Client: How should a small helical protein hold a surface where exposed hydrophobic side chains lie among both acids and bases? My target is a DUF218 domain-containing protein from Sphingobacterium.

Target sequence: MKKVILVLGAPNDERGNLSQIATDRLNCVFELCRYNDSYQILCSGGFGGFNPTDLPHATYSKAYLVSKGIPNHFFLPFALSAHSVDDIRKALPILEEERPDLVMLVTSDFHMERIKILWDIIAPKRFPIIFIPAVSSLDTQQLVMLEEHERNAIKALEKNNFKIY

Starting minibinder, 80 residues: MSPEERRKYEELERAVEEFRHLFDENGFSDNPDIKKLEEVLALAKELLATAKKYGFLEFVPMFKSTIRYLERKLARAKAQ

In silico complex, binder last:
């Protein structure tokens, strides 16, 4: 059985240091891999406002996991995405090449509802999938603000009849 | 792994397949069905207990993350 962990990218700073949001997601991936060596890892995140460097965001994600002991051979080519819709669109050709029996999608707990909506629009029933919400270590005030942002983004999708580019 | 443990592992894998469908259907709405969420949470806790009992540790992190998510979502839904 081939399982692919798709971990969605989050911000990094101008020096390539991962945000707390990014490391919470990647720590979840590390825990999933601790007792099983049959997983492959697909990191998303290329270039955009979330990454002010000249390397893909996924480069820093991979480096983080490798530094924690994940072998290089676990990693698939990167999904070089610019935003959440693009995370899914750029991951699809890689997943279609790999033909996994299960996709394990990792993103932040506060972001998962919007990702589920986008996945159902872009990739409905394309793969067996489980959505694994990475528990955020952010404080309550930060989480409330992020959750409000997500609700507003979902409302914007609803107002646009779930049309995405 | 003994034949009994292998049979339990395969049972767990099938139960995880059922769980992922229930979680997908019920776990992500901003206005969730509280009874359905309680059912999904109970199943996740049962599967976590099974994984721990038989030492199927590769399933433990997934269920711990999912349970924590579901508990927070239920608490928020019940407070409304």
């Amino acid at each position: 059985m081939k399982k692919v962990i798709l971990v969605l990218g989050a911000p990094n700073d101008e020096r390539g240091n991962l945000s707390q949001i990014a490391t919470d997601r990647l720590n979840c991936v590390f825990e999933l891999c601790r007792y099983n060596d049959s997983y492959q890892i697909l990191c998303s995140g290329g270039f955009g406002g979330f990454n002010p460097t000249d390397l893909p965001h996924a480069t820093y994600s991979k480096a983080y996991l490798v530094s924690k002991g994940i072998p290089n051979h676990f990693f698939l080519p990167f999904a070089l995405s610019a935003h959440s819709v693009d995370d899914i669109r750029k991951a699809l050709p890689i997943l279609e090449e790999e033909r996994p029996d299960l996709v394990m999608l990792v993103t932040s707990d506060f972001h998962m509802e919007r990702i589920k909506i986008l996945w159902d629009i872009i990739a409905p029933k394309r793969f067996p999938i489980i959505f694994i919400p990475a528990v955020s270590s952010l404080d309550t005030q930060q989480l409330v603000m992020l959750e409000e942002h997500e609700r507003n983004a979902i409302k914007a999708l609803e107002k646009n009849n779930f049309k995405i580019y | 792994m003994s034949p009994e443990e292998r049979r339990k592992y395969e049972e767990l894998e099938r139960a995880v397949e059922e769980f992922r469908h229930l979680f997908d259907e019920n776990g992500f709405s901003d206005n969730p069905d509280i009874k359905k969420l309680e059912e999904v949470l109970a199943l996740a806790k049962e599967l976590l207990a099974t994984a721990k009992k038989y030492g199927f540790l590769e399933f433990v992190p997934m269920f711990k993350s999912t349970i924590r998510y579901l508990e927070r979502k239920l608490a928020r839904a019940k407070a409304q």

Consultant: It has to cover nonpolar surface without leaving polar groups buried and unpaired. Every structure and binding outcome here is computed rather than measured.

Client: Is E58L better, worse or the same as the starting design?

Consultant: Worse, by prediction. In binder helix 3, Glu58 rests against target Tyr35, whereas leucine meets target Asn36, probably a poor partner for a hydrocarbon. The start remains the incumbent, our best design so far.

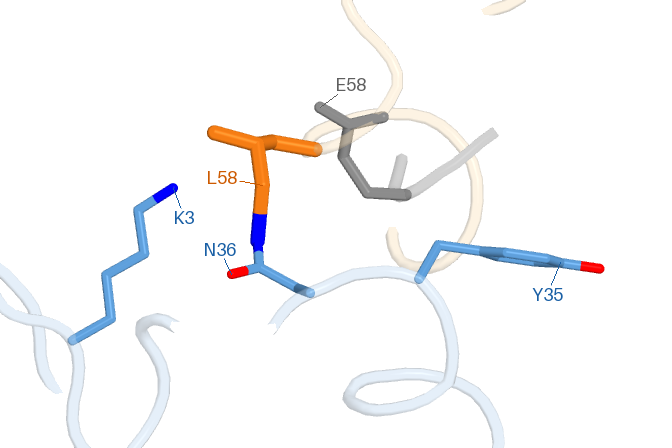
E58L beside target Lys3, Tyr35 and Asn36, with the old side chain gray, the new one orange and target residues blue. Each close-up shows one of several predicted models, with close polar atoms joined by dashes; some don't hold up in repeat predictions, and the text doesn't count them.

Client: Would K64E make the complex more or less stable?

Consultant: More stable, as modelled. Lys64, in binder helix 3, has no lasting partner, but glutamate forms a salt bridge with target Arg34. Reversing the charge apparently suits this basic neighbor. K64E joins the incumbent.

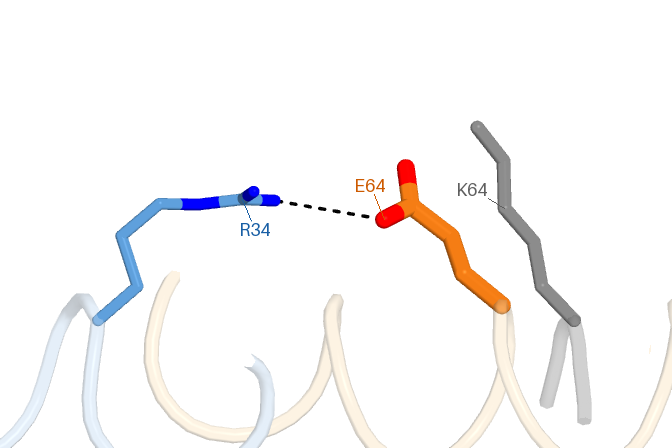
K64E beside target Arg34.

Client: Is R76H tolerated without loss of affinity?

Consultant: Yes, predicted affinity is about unchanged. The shorter, mostly neutral histidine loses the salt bridge from binder helix 3 to target Glu147, so that pair seems to contribute little. The incumbent keeps Arg76.

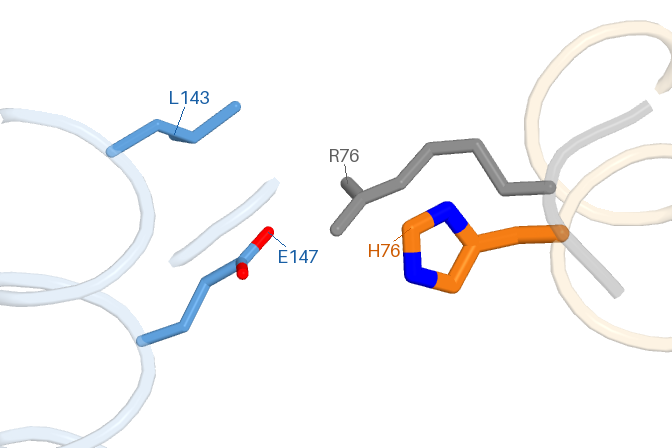
R76H beside target Leu143 and Glu147.

Client: I'm considering ordering Y69I. Does it bind better or worse than the incumbent?

Consultant: Neither, the prediction says. Like tyrosine, isoleucine in binder helix 3 touches target Asp109 and Pro133, and it adds Val135. The binder shifts, and its Arg20 exchanges a hydrogen bond to the backbone of target Ile129 for a salt bridge with target Asp120. Gains and losses may cancel. The binder keeps Tyr69.

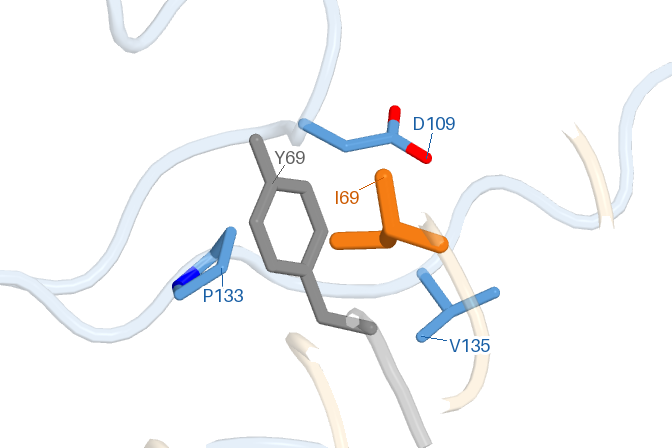
Y69I beside target Asp109, Pro133 and Val135.

Client: Is F28R better, worse or the same?

Consultant: Far worse, by prediction. Phe28, in the binder's loop, nestles against target Met112, Glu113, Phe131 and Pro133. Arginine retains only Glu113, and the binder moves, losing contacts with target Ile130 and Lys116 too. A flexible, charged chain probably cannot replace a ring on this largely nonpolar patch. Phe28 stays.

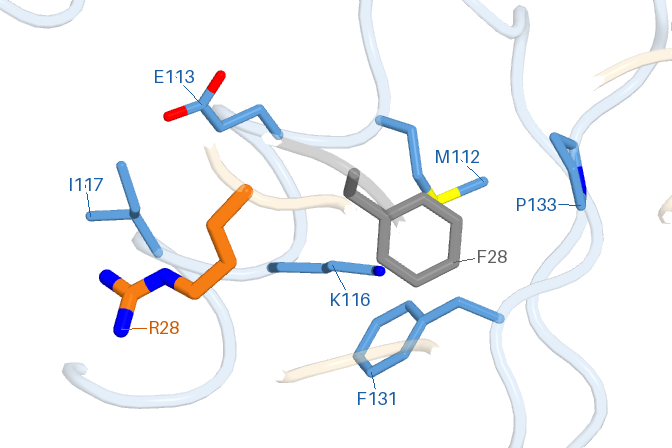
F28R among target Met112, Glu113, Lys116, Ile117, Phe131 and Pro133.

Client: With T66A+K73R, would the complex be more or less stable?

Consultant: Less stable, as computed. Neither position in binder helix 3 consistently touches the target, before or after, so contacts don't explain the drop. Neither mutation is kept.

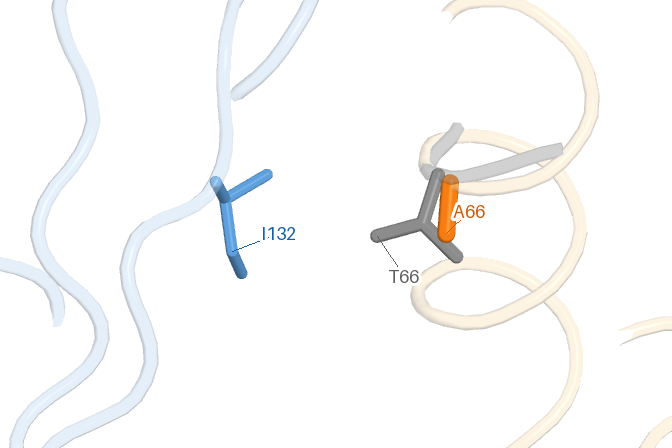
T66A near target Ile132.

Client: Can the binder take R72N without losing affinity?

Consultant: Yes, expected affinity holds. Arg72, in binder helix 3, makes a salt bridge with target Asp109, lies against Val135 and hydrogen-bonds to the Ser136 backbone. Asparagine only grazes the first two, so those interactions appear dispensable. The incumbent stands.

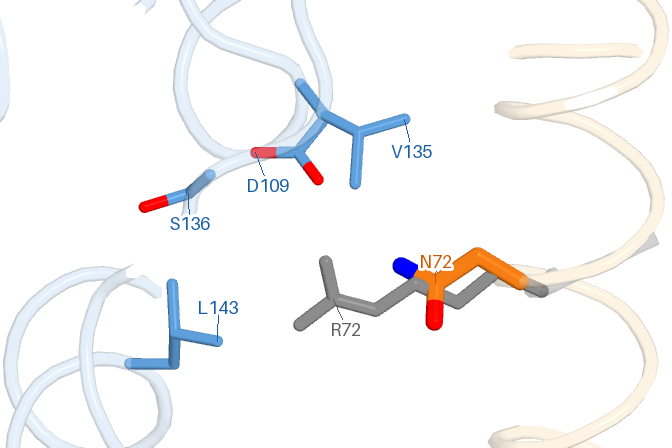
R72N beside target Asp109, Val135 and Ser136.

Client: If I order R20W+R68Y, should I expect better or worse binding?

Consultant: Neither; it is predicted to be about level. In binder helix 1, Arg20 touches target Pro128, Ile129 and Ile130 and hydrogen-bonds to the Ile129 backbone, while tryptophan keeps only Ile130. In binder helix 3, Tyr68 meets target Val135 as arginine did. Together the rings offer no evident advantage, and neither is adopted.

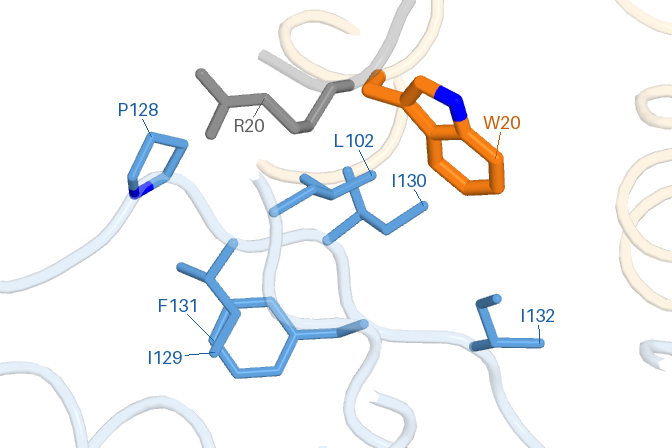
R20W beside target Pro128, Ile129 and Ile130.

Client: Is F19W+D30S better, worse or the same?

Consultant: Better, by prediction. Trp19, in binder helix 1, covers target Ile130 as phenylalanine did. In the binder's loop, Ser30 gives up aspartate's salt bridge with target Arg151, but keeps the backbone hydrogen bond to target Glu113 and adds another through its hydroxyl. A larger ring may help, as may replacing an acid beside another acid; their effects cannot be separated. Both join the incumbent.

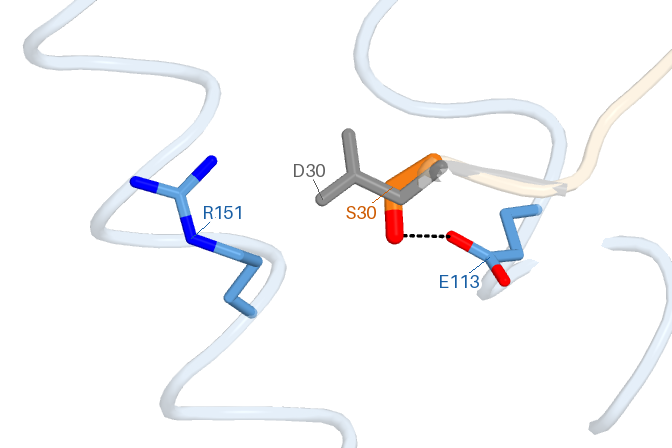
D30S beside target Glu113 and Arg151.

Client: Would E64L leave the complex more or less stable?

Consultant: Less stable, as modelled. Leucine loses the salt bridge from binder helix 3 to target Arg34 and finds no replacement partner. That supports the value of an acid here, and binder Glu64 stays.

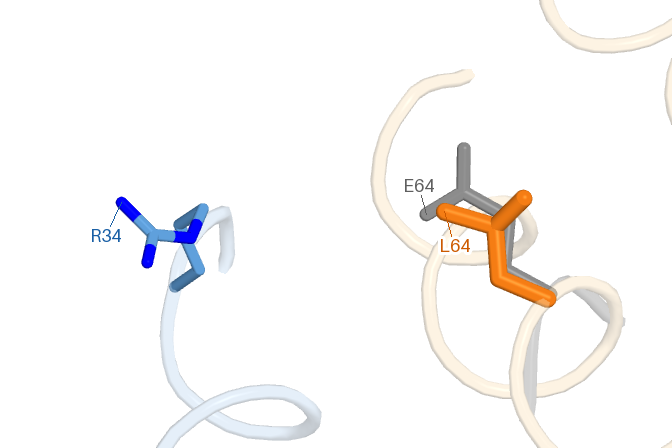
E64L beside target Arg34.

Client: Is S30R+E64Y tolerated without loss of affinity?

Consultant: No, predicted affinity falls. Binder Arg30 replaces serine's hydrogen bonds with salt bridges to target Glu113 and Glu158, while binder Tyr64 loses target Arg34. Given E64L, the missing acid is a plausible cause, although arginine's own effect is unknown. The incumbent stands.

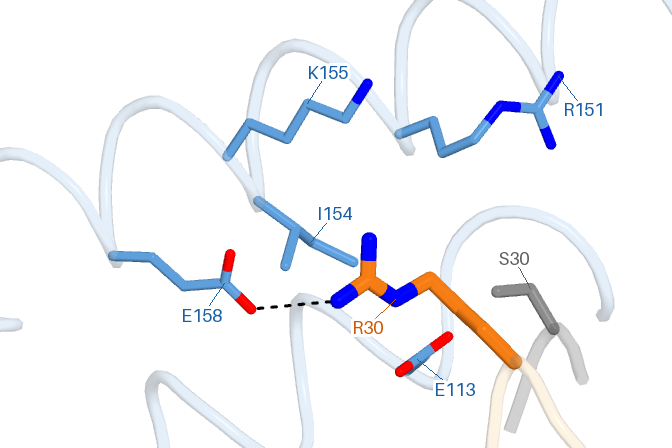
S30R near target Glu113, Arg151 and Glu158.

Client: I'm weighing an order for E13D+S30T. Does it bind better or worse?

Consultant: Worse; computed binding drops. Shortening Glu13 in binder helix 1 removes a glancing contact with target Met1. Binder Thr30 keeps the backbone hydrogen bond to target Glu113 but loses the side-chain one, and binder Met62 leaves target Met104 and Ile132. Either mutation could be responsible, and neither is kept.

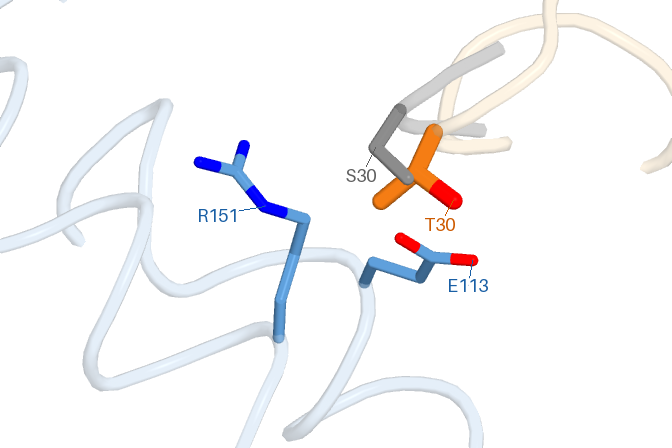
S30T beside target Glu113 and Arg151.

Client: Is D24R+R76P better, worse or the same?

Consultant: About the same, by prediction. In binder helix 1, Asp24 pairs with target Lys116; arginine pairs with target Asp120 instead and leans on Lys116 and Phe131. Binder Pro76 loses the bridge to target Glu147 and could disturb helix 3. Opposing effects may be hidden in this variant, and the incumbent stands.

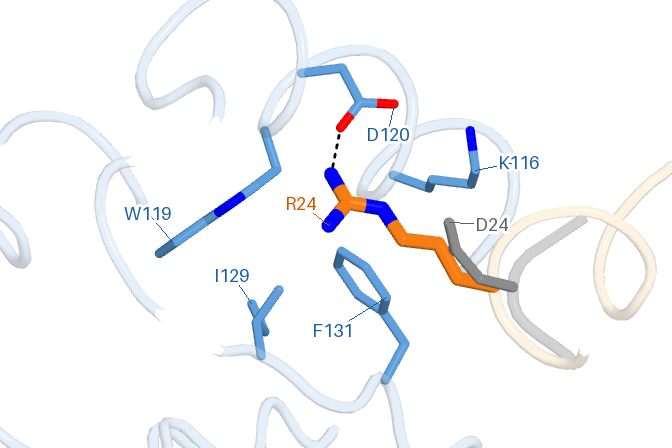
D24R near target Lys116, Asp120 and Phe131.

Client: Would E58H make the complex more or less stable?

Consultant: About equally stable, as modelled. The incumbent's Glu58 only brushes target Lys3, Tyr35, Asn36 and Tyr39, and histidine brushes the first three. Alongside E58L, this suggests that polarity matters more than charge here. Glu58 stays.

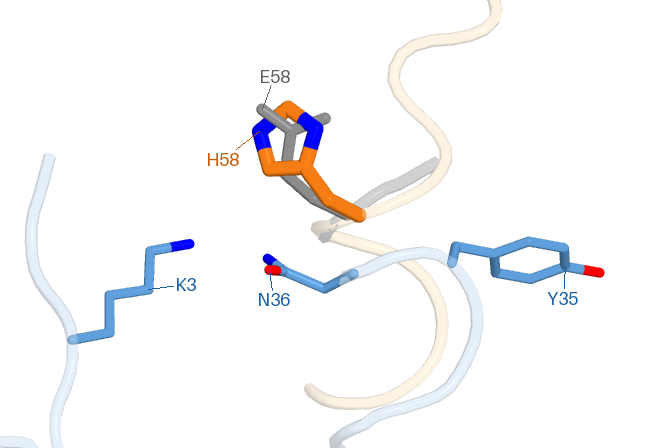
E58H beside target Lys3, Tyr35 and Asn36.

Client: Is D24N tolerated without loss of affinity?

Consultant: Yes, and predicted affinity even improves. Binder Asn24 gives up the salt bridge with target Lys116, hydrogen-bonds to the backbone of target Ile129 and Phe131, and rests against Phe131. An amide can both donate and accept hydrogen bonds, which probably suits this exposed strand. Meanwhile, binder Glu25 takes over the pairing with target Lys116. D24N joins the incumbent.

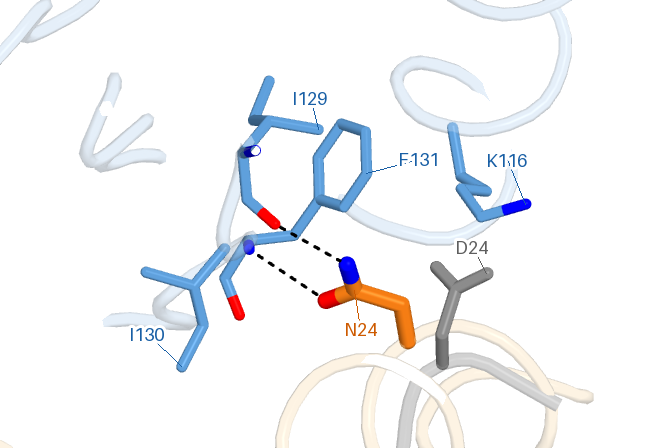
D24N beside target Lys116, Ile129, Ile130 and Phe131.

Client: Before I order S30T+R72F, does it bind better or worse?

Consultant: Neither; predicted binding is similar. Binder Thr30 again loses the side-chain hydrogen bond to target Glu113. Binder Phe72 lies against target Val135 as arginine did, and binder Tyr69 now joins it there. Extra packing might offset the lost bond, or threonine may simply cost little. The incumbent stands.

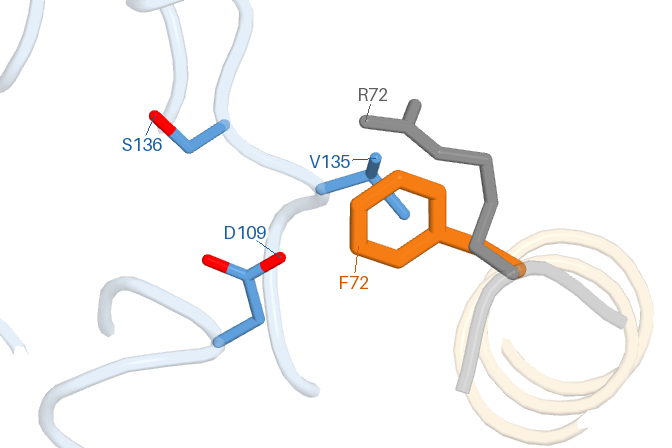
R72F beside target Asp109, Val135 and Ser136.

Client: Which design comes out best overall?

Consultant: The variant carrying F19W+D24N+D30S+K64E. It is predicted to bind far better than the start, with a confidently modelled interface.

Its sequence: MSPEERRKYEELERAVEEWRHLFNENGFSSNPDIKKLEEVLALAKELLATAKKYGFLEFVPMFESTIRYLERKLARAKAQ

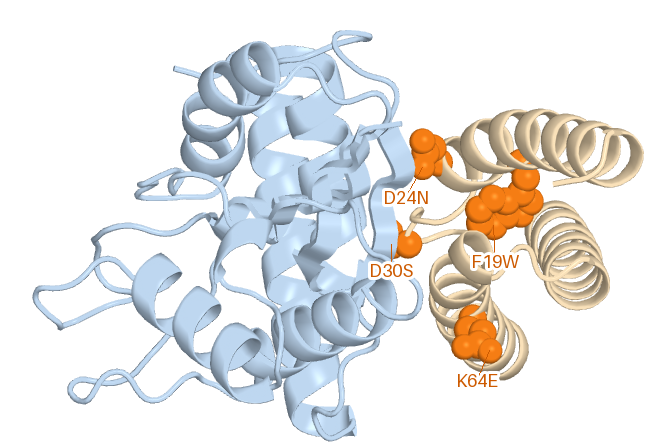
The whole final complex, with the target pale blue, the binder pale orange and the side chains of F19W+D24N+D30S+K64E as orange spheres.

Client: So what does this target want from a binder?

Consultant: The predictions favor a nonpolar center with well-matched polar groups around it. The binder's aromatic Phe28 covers the patch at target Met112, Phe131 and Pro133, while binder Trp19, Phe23 and Met62 gather around target Ile130. An amide at binder position 24 suits the target's strand backbone, and an acid at 64 complements target Arg34. Binder Ser30 fits beside target Glu113, though its benefit appears only together with Trp19.

There is more freedom at binder positions 69, 72 and 76, and a salt bridge does not automatically improve predicted binding. The changes to avoid in the binder are arginine in place of the ring at 28, loss of the acid at 64, and leucine in place of a polar side chain at 58.